# A helical minibinder against a bacterial DUF3795 domain-containing protein

The starting design is a 63-residue minibinder that lays its second and third helices against a bacterial DUF3795 domain-containing protein.

Target: MNSNFIAPCGVDCVNCDFFYQNCTPAFLERMATAAGKTPSELVCKGCREQGGCPLTGTCDTLACIRQQGKDFCYECDRFPCERLLPAKDKADKLPHNLKVYNLCRIKAVGLSRFIEEAKGIRDRYFNGSMIIGKGPQLPDDM

Starting binder: MIKEIYERFLEVLDKSELSSSEKKHAAFTASIIFEPGDEKVLRRYIELIAKYYSIPSLKKIVN

Folding the sequences together gives this model.
């Protein structure tokens, strides 16, 4: 199992549009223009390999968990912490916002099973309807 | 016990001033913490959310 598929903070890199297995020339050209970078600079091999994100460089969350000698933030005695919370006004916009959710799931079912589930988790989060007491539901699925 | 804490969290969250997207995120995350019965993580998450968004009624749940 490739450890670069899932970040220590719970981001499912394997499903990210910047990930080297997923990125397209058209996507990279659009993002490169917006970021003032070249398309090749934005190709991501995962933060474990690169030491950070192609868009922003280093990552404090990655540095924190590596300093502890641990593989995932759910192993930290302070889990969950503020580093894993969404931006207050962008909770519904970024896959990074699933960090705590993903980490809890990885702990419960293991890395291999989580990787199989991860796209479905994103789908329920971004496209599902929240029902109090039952969590996000996909329409007309049951 | 953990179910009462979880249900109270969702109730207070629903009535809070958070945006619908912030409520959705917090409820979604709490559901996966609750599912395996991880009370310690759930209490910490509620405390963290209460602090992050300044919602005192959430903090009362874990006192």
């Amino acid at each position: 199992m490739n450890s670069n598929f899932i970040a220590p903070c719970g981001v499912d890199c394997v499903n990210c549009d910047f990930f080297y297995q997923n990125c397209t020339p058209a996507f990279l050209e659009r993002m490169a223009t917006a970021a003032g970078k070249t398309p090749s600079e934005l190709v991501c091999k995962g933060c474990r390999e690169q030491g950070g994100c192609p868009l922003t460089g280093t990552c404090d969350t990655l540095a924190c968990i590596r300093q502890q000698g641990k593989d995932f933030c759910y192993e930290c005695d302070r889990f969950p912490c503020e580093r894993l919370l969404p931006a207050k006004d962008k909770a519904d916009k970024l896959p990074h916002n699933l960090k705590v959710y993903n980490l809890c799931r990885i702990k419960a079912v293991g890395l291999s099973r989580f990787i199989e589930e991860a796209k479905g988790i994103r789908d329920r989060y971004f496209n599902g309807s929240m029902i109090i007491g039952k969590g996000p539901q996909l329409p007309d699925d049951m | 016990m953990i179910k009462e804490i979880y249900e109270r969290f969702l109730e207070v969250l629903d009535k809070s001033e958070l945006s619908s997207s912030e409520k959705k995120h917090a409820a979604f995350t709490a559901s996966i913490i609750f599912e395996p019965g991880d009370e310690k993580v759930l209490r910490r998450y509620i405390e963290l959310i209460a602090k992050y968004y300044s919602i005192p009624s959430l903090k009362k749940i874990v006192n």

On binder helix 2, F28 sits among target L98, Y101, I121, R124, Y125 and P136, flanked by the binder's H25 and I32. Helix 3 follows the target from F79 to K88, while binder D38, in the connecting loop, forms a salt bridge with target K107. All structures here are computed, so every binding effect is a prediction rather than a measurement.

Each step makes substitutions in the baseline, the best binder so far.

## Y to R at position 45

Arginine replaces Y45, which rests against target P80. Incorporating it is predicted to reduce affinity sharply. R45 keeps that contact and reaches target V100, but binder H25 loses its hydrogen bond to target N97. A charge probably sits poorly on this nonpolar patch.

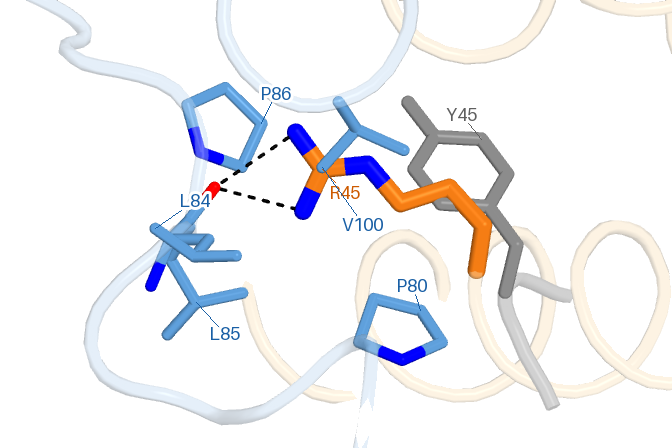
Y (gray) to R (orange) at position 45, with target residues including P80 and V100 in blue. Throughout, dashed lines are the polar contacts of just the one model drawn; the text counts only contacts that most of the models share.

## Y to I at position 53

Y53, lying against target K88, becomes isoleucine. The variant's modeled affinity is far lower than the baseline's. I53 makes no lasting contact, and neighboring Y52 loses its backbone hydrogen bond to target K88. Perhaps the beta-branched side chain unsettles helix 3.

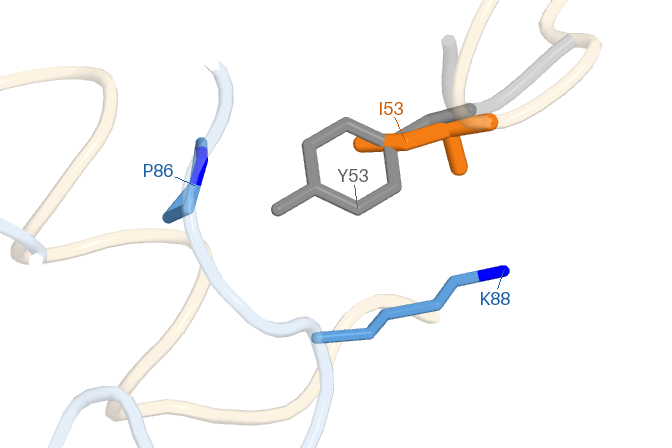
Y to I at position 53, beside target P86 and K88.

## I to M at position 32

Methionine replaces I32, which touches target Y101, C104 and R105. The predicted interaction is essentially unaffected, so isoleucine stays. M32 meets the same residues, suggesting that a flexible hydrophobic chain fits equally well.

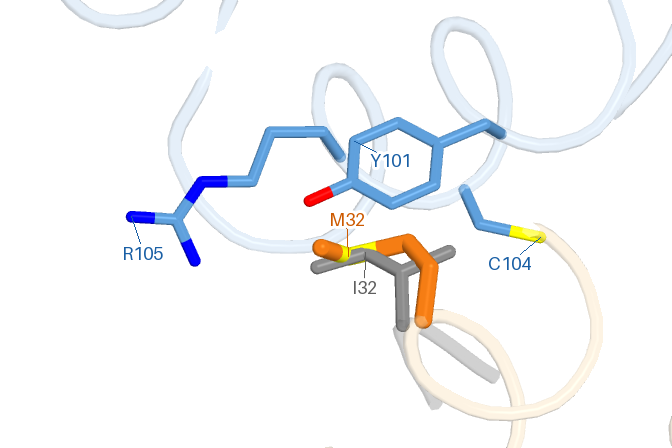
I to M at position 32, with target Y101, C104 and R105.

## D to M at position 14, S to R at 21, E to Q at 35

Binder D14 touches target I132, S21 meets target D92, and E35 grazes target R105. Incorporating these substitutions is expected to reduce affinity. M14 and R21 keep their partners, while Q35 has no stable one. The contacts offer no clear culprit.

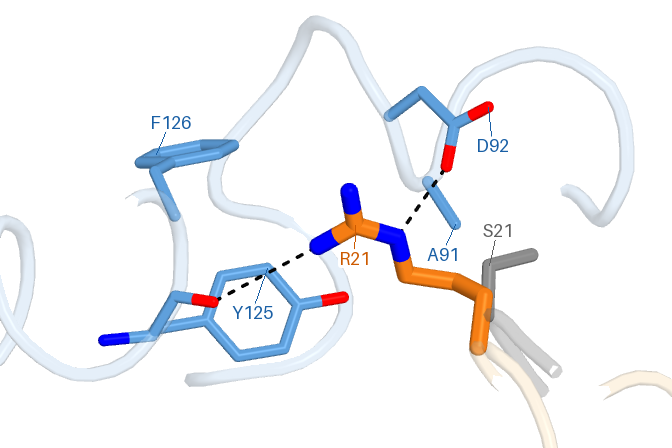
S to R at position 21, with target A91, D92, Y125 and F126.

## S to R at position 21

Now S21, against target D92, changes alone. Computed affinity is lower than the baseline's, although R21 forms a salt bridge with that aspartate. The pairing may not repay the cost of confining and desolvating a long, charged side chain.

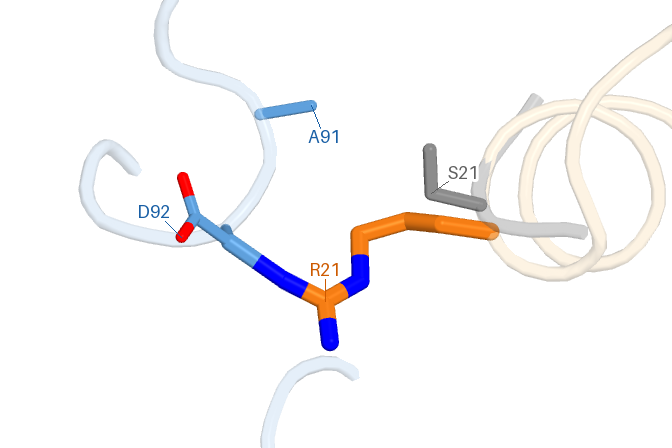
S to R at position 21, near target A91 and D92.

## T to W at position 29, I to L at 32, Y to W at 52

Binder T29 touches target V100, and I32 spans target Y101, C104 and R105. Binder Y52 lies on target L85 and K88 and hydrogen-bonds to the P86 backbone. The modeled interaction suffers. W29 adds target Y101 and W52 adds packing against target P86, but L32 loses target C104 and binder H25 switches partners. Extra bulk may shift helix 2, though no substitution is isolated.

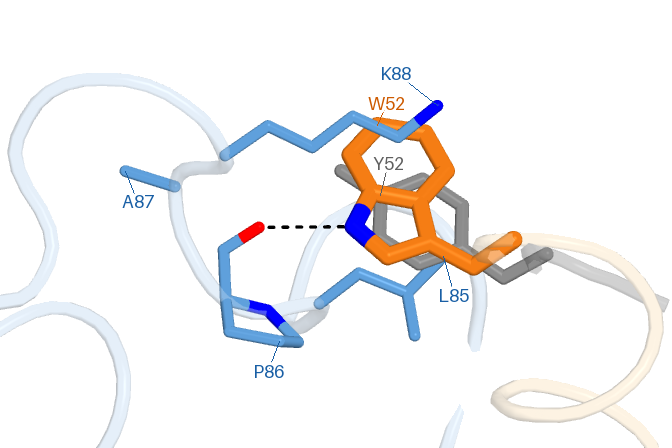
Y to W at position 52, along target L85 through K88.

## S to A at position 21

Alanine removes the hydroxyl from S21, beside target D92. Incorporating it is predicted to boost affinity, and this becomes the baseline. A21 touches both A91 and D92 of the target. Given the arginine result, a small nonpolar group seems to suit this close approach.

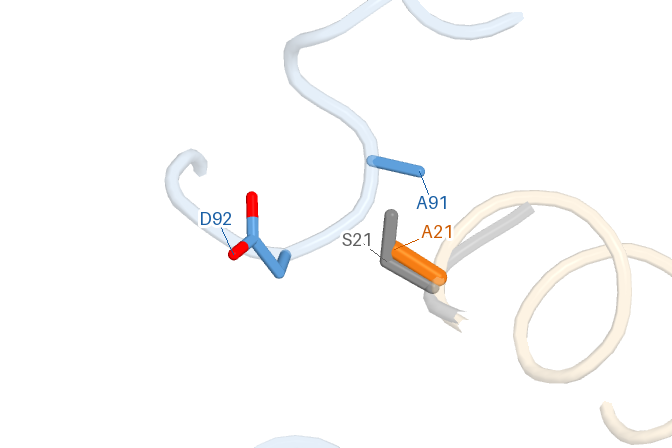
S to A at position 21, against target A91 and D92.

## P to N at position 36

P36, at the end of helix 2 with no persistent target contact, becomes asparagine. Predicted affinity is higher than the baseline's, so N36 is carried forward. It hydrogen-bonds to the backbone of target C104, plausibly anchoring the helix end. Proline has no hydrogen-bond donor to offer.

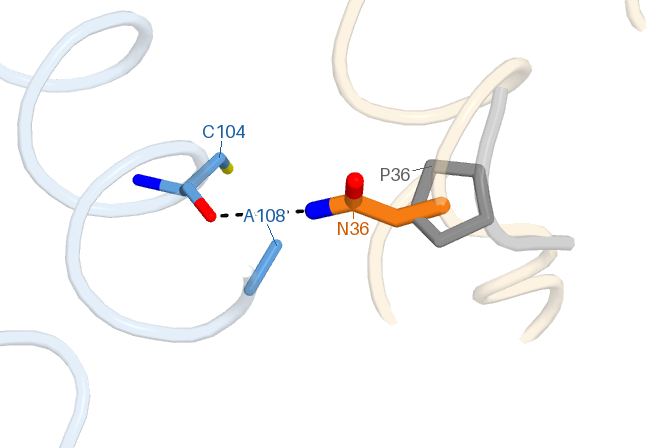
P to N at position 36, near target C104 and A108.

## E to K at position 11, E to D at 35, L to F at 48

Binder E11 has no regular partner, E35 brushes target R105, and L48 nestles against target P80, C81, E82 and L85. The computed interaction suffers. Neither K11 nor D35 engages the target, and F48 loses target L85. The rigid ring may fit less well, but the other substitutions could contribute.

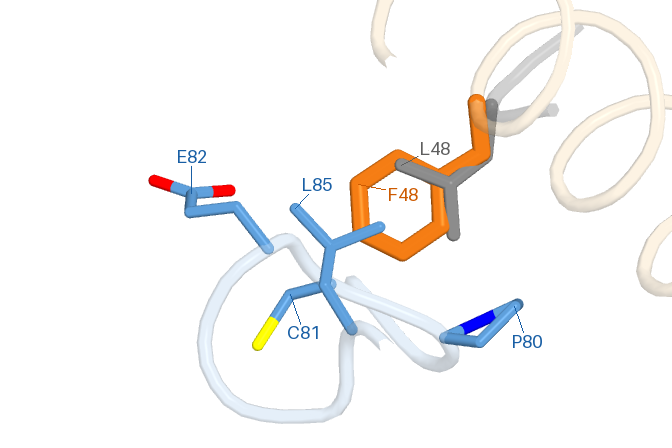
L to F at position 48, with target P80, C81, E82 and L85.

## K to H at position 23, S to N at 31, Y to L at 53

Binder K23 makes no stable contact, S31 skims target Y101, M130 and P136, and Y53 now only grazes target P86 and K88. Incorporating all three substitutions is expected to boost affinity, and they join the baseline.

H23 rests on target M130. N31 touches target K134 and hydrogen-bonds to the target's G133 backbone, which binder Y6 now bonds to as well. L53 has no lasting contact. A firmer hold on the target's M130 to K134 stretch is the likely gain, though credit cannot be divided. Leucine favors helices more than isoleucine does, which may explain its tolerance at position 53.

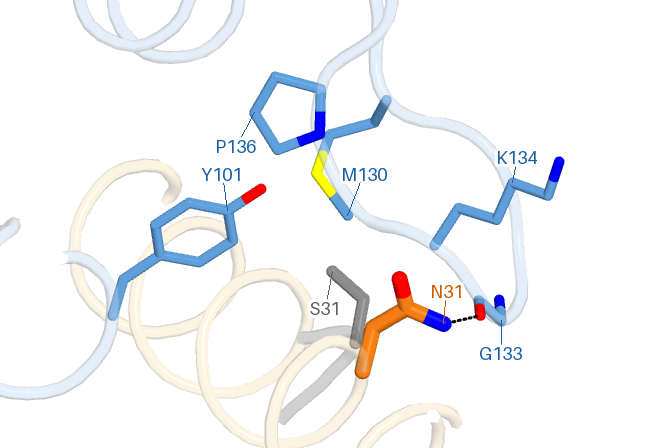
S to N at position 31, with target Y101, M130, G133, K134 and P136.

## A to S at position 27

Serine replaces A27, which lightly brushes target M130, K134 and G135. Modeled affinity is about the same as the baseline's, and alanine stays. S27 makes the same glancing contacts, its hydroxyl apparently finding no partner.

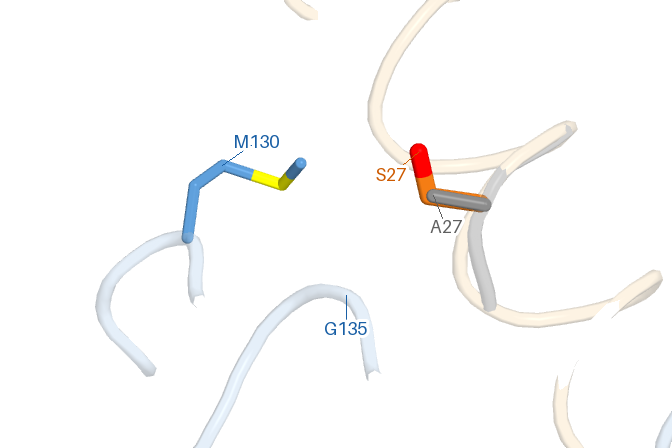
A to S at position 27, near target M130 and G135.

## E to V at position 22

E22, just within reach of target K88, becomes valine. The predicted interaction suffers. V22 grazes target A91 instead. These faint contacts explain little, though a longer-range attraction to the lysine may be lost.

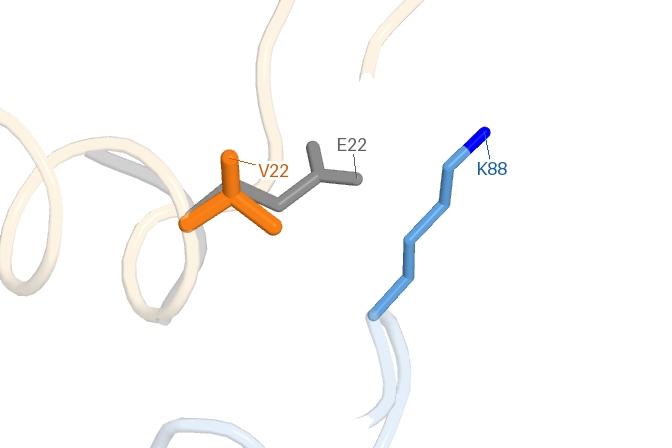
E to V at position 22, near target K88.

## Y to Q at position 52

Y52 covers target L85, P86 and K88, hydrogen-bonding to the latter two. Incorporating glutamine is not expected to alter affinity appreciably, and tyrosine stays. Q52 keeps target L85 and the bond to the P86 backbone, suggesting that the ring is dispensable.

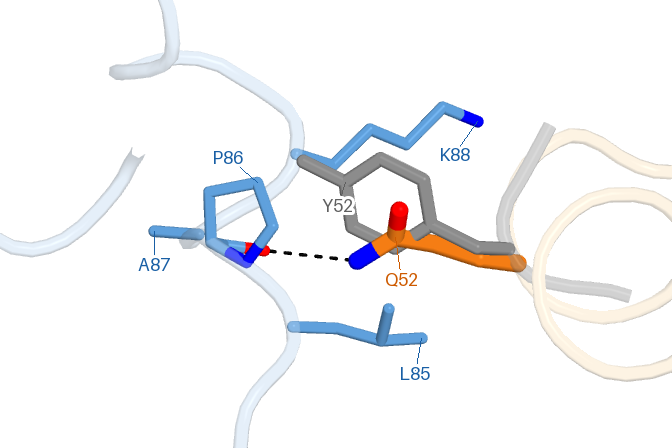
Y to Q at position 52, along target L85 through K88.

## Y to E at position 52

Glutamate now replaces Y52 on that same target loop. Predicted affinity falls below the baseline's. E52 gains a salt bridge to target K88 but loses the hydrogen bond to target P86. Unlike tyrosine or glutamine, a carboxylate cannot donate to a backbone carbonyl, which probably accounts for the difference.

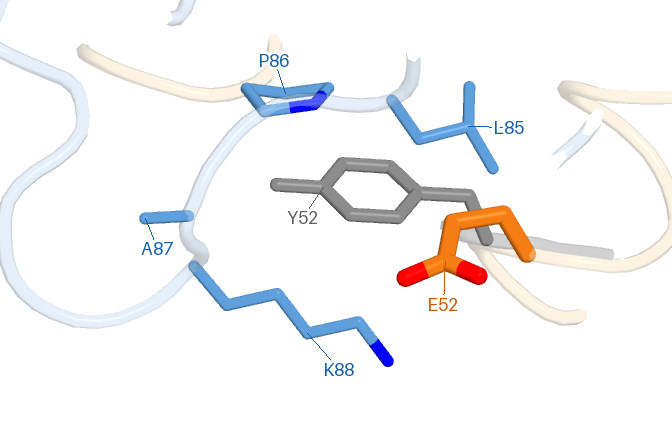
Y to E at position 52, along target L85 through K88.

## F to A at position 28, R to Q at 44, I to K at 49

Binder F28 fills the pocket around target Y101 and Y125, R44 leans on target P80, and I49 skims target L85. The modeled interaction suffers. A28 cannot reach target L98, I121, R124 or Y125. Q44 hydrogen-bonds to the backbone of target F79, and K49 remains peripheral. The emptied pocket is the likeliest cause, although it is not tested alone.

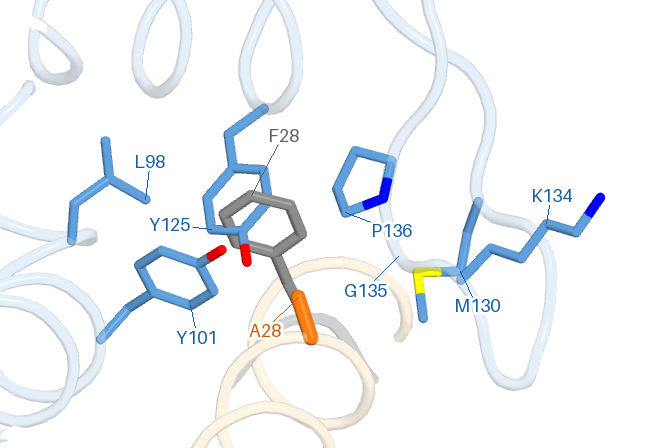
F to A at position 28, among target residues including L98, Y101, Y125 and P136.

## I to F at position 32

In this baseline, I32 sits on target Y101 and C104. Incorporating phenylalanine is predicted to reduce affinity greatly. F32 trades target C104 for P136, while binder Y6 and L10 lose target G133. The ring seems too bulky for a site that accepts methionine, and may displace the binder.

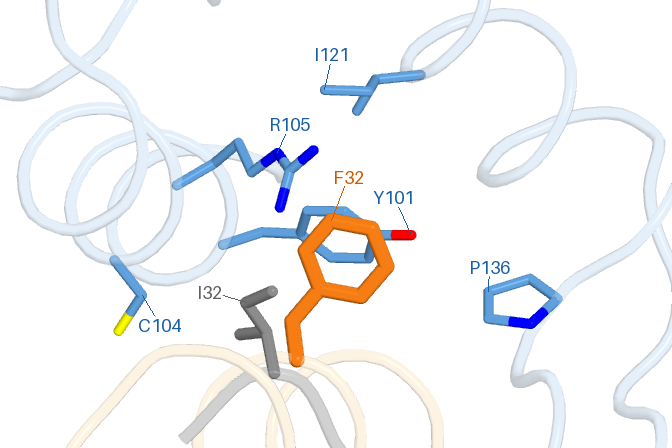
I to F at position 32, with target residues including Y101, C104 and P136.

## R to K at position 44

Lysine replaces R44, which lies against target P80. Computed affinity roughly matches the baseline's, so arginine stays. K44 keeps that contact and adds target R78. Either long, basic side chain appears adequate.

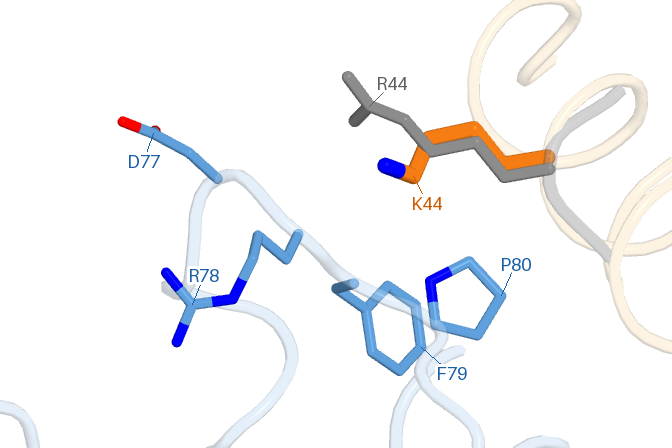
R to K at position 44, beside target D77 through P80.

## The final design and what the target wants

The best design carries S to A at position 21, K to H at 23, S to N at 31, P to N at 36 and Y to L at 53. Its interface is confidently modeled, and its predicted binding is far better than the starting design's.

Final binder: MIKEIYERFLEVLDKSELSSAEHKHAAFTANIIFENGDEKVLRRYIELIAKYLSIPSLKKIVN

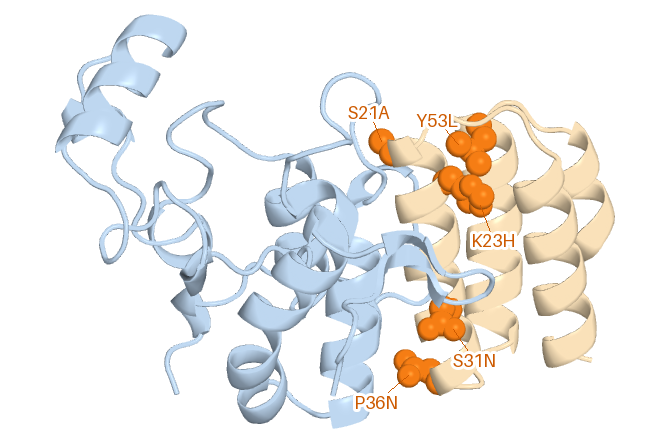
The final complex, with the target pale blue, the binder pale orange and substituted side chains as orange spheres.

The predictions favor a hydrophobic center on binder helix 2, with an aromatic ring at 28 and isoleucine or methionine at 32. Around it they favor a small residue at 21 and side chains that hydrogen-bond to the target backbone: asparagine at 36, tyrosine or glutamine at 52, and probably asparagine at 31, alongside histidine at 23. On helix 3, Y45 and probably L48 are worth keeping against the target's P80 region.

They disfavor arginine at 21 or 45, valine at 22, phenylalanine at 32, glutamate at 52 and isoleucine at 53. On this surface, close fit and hydrogen bonds to the backbone are predicted to serve a binder better than added bulk or new salt bridges.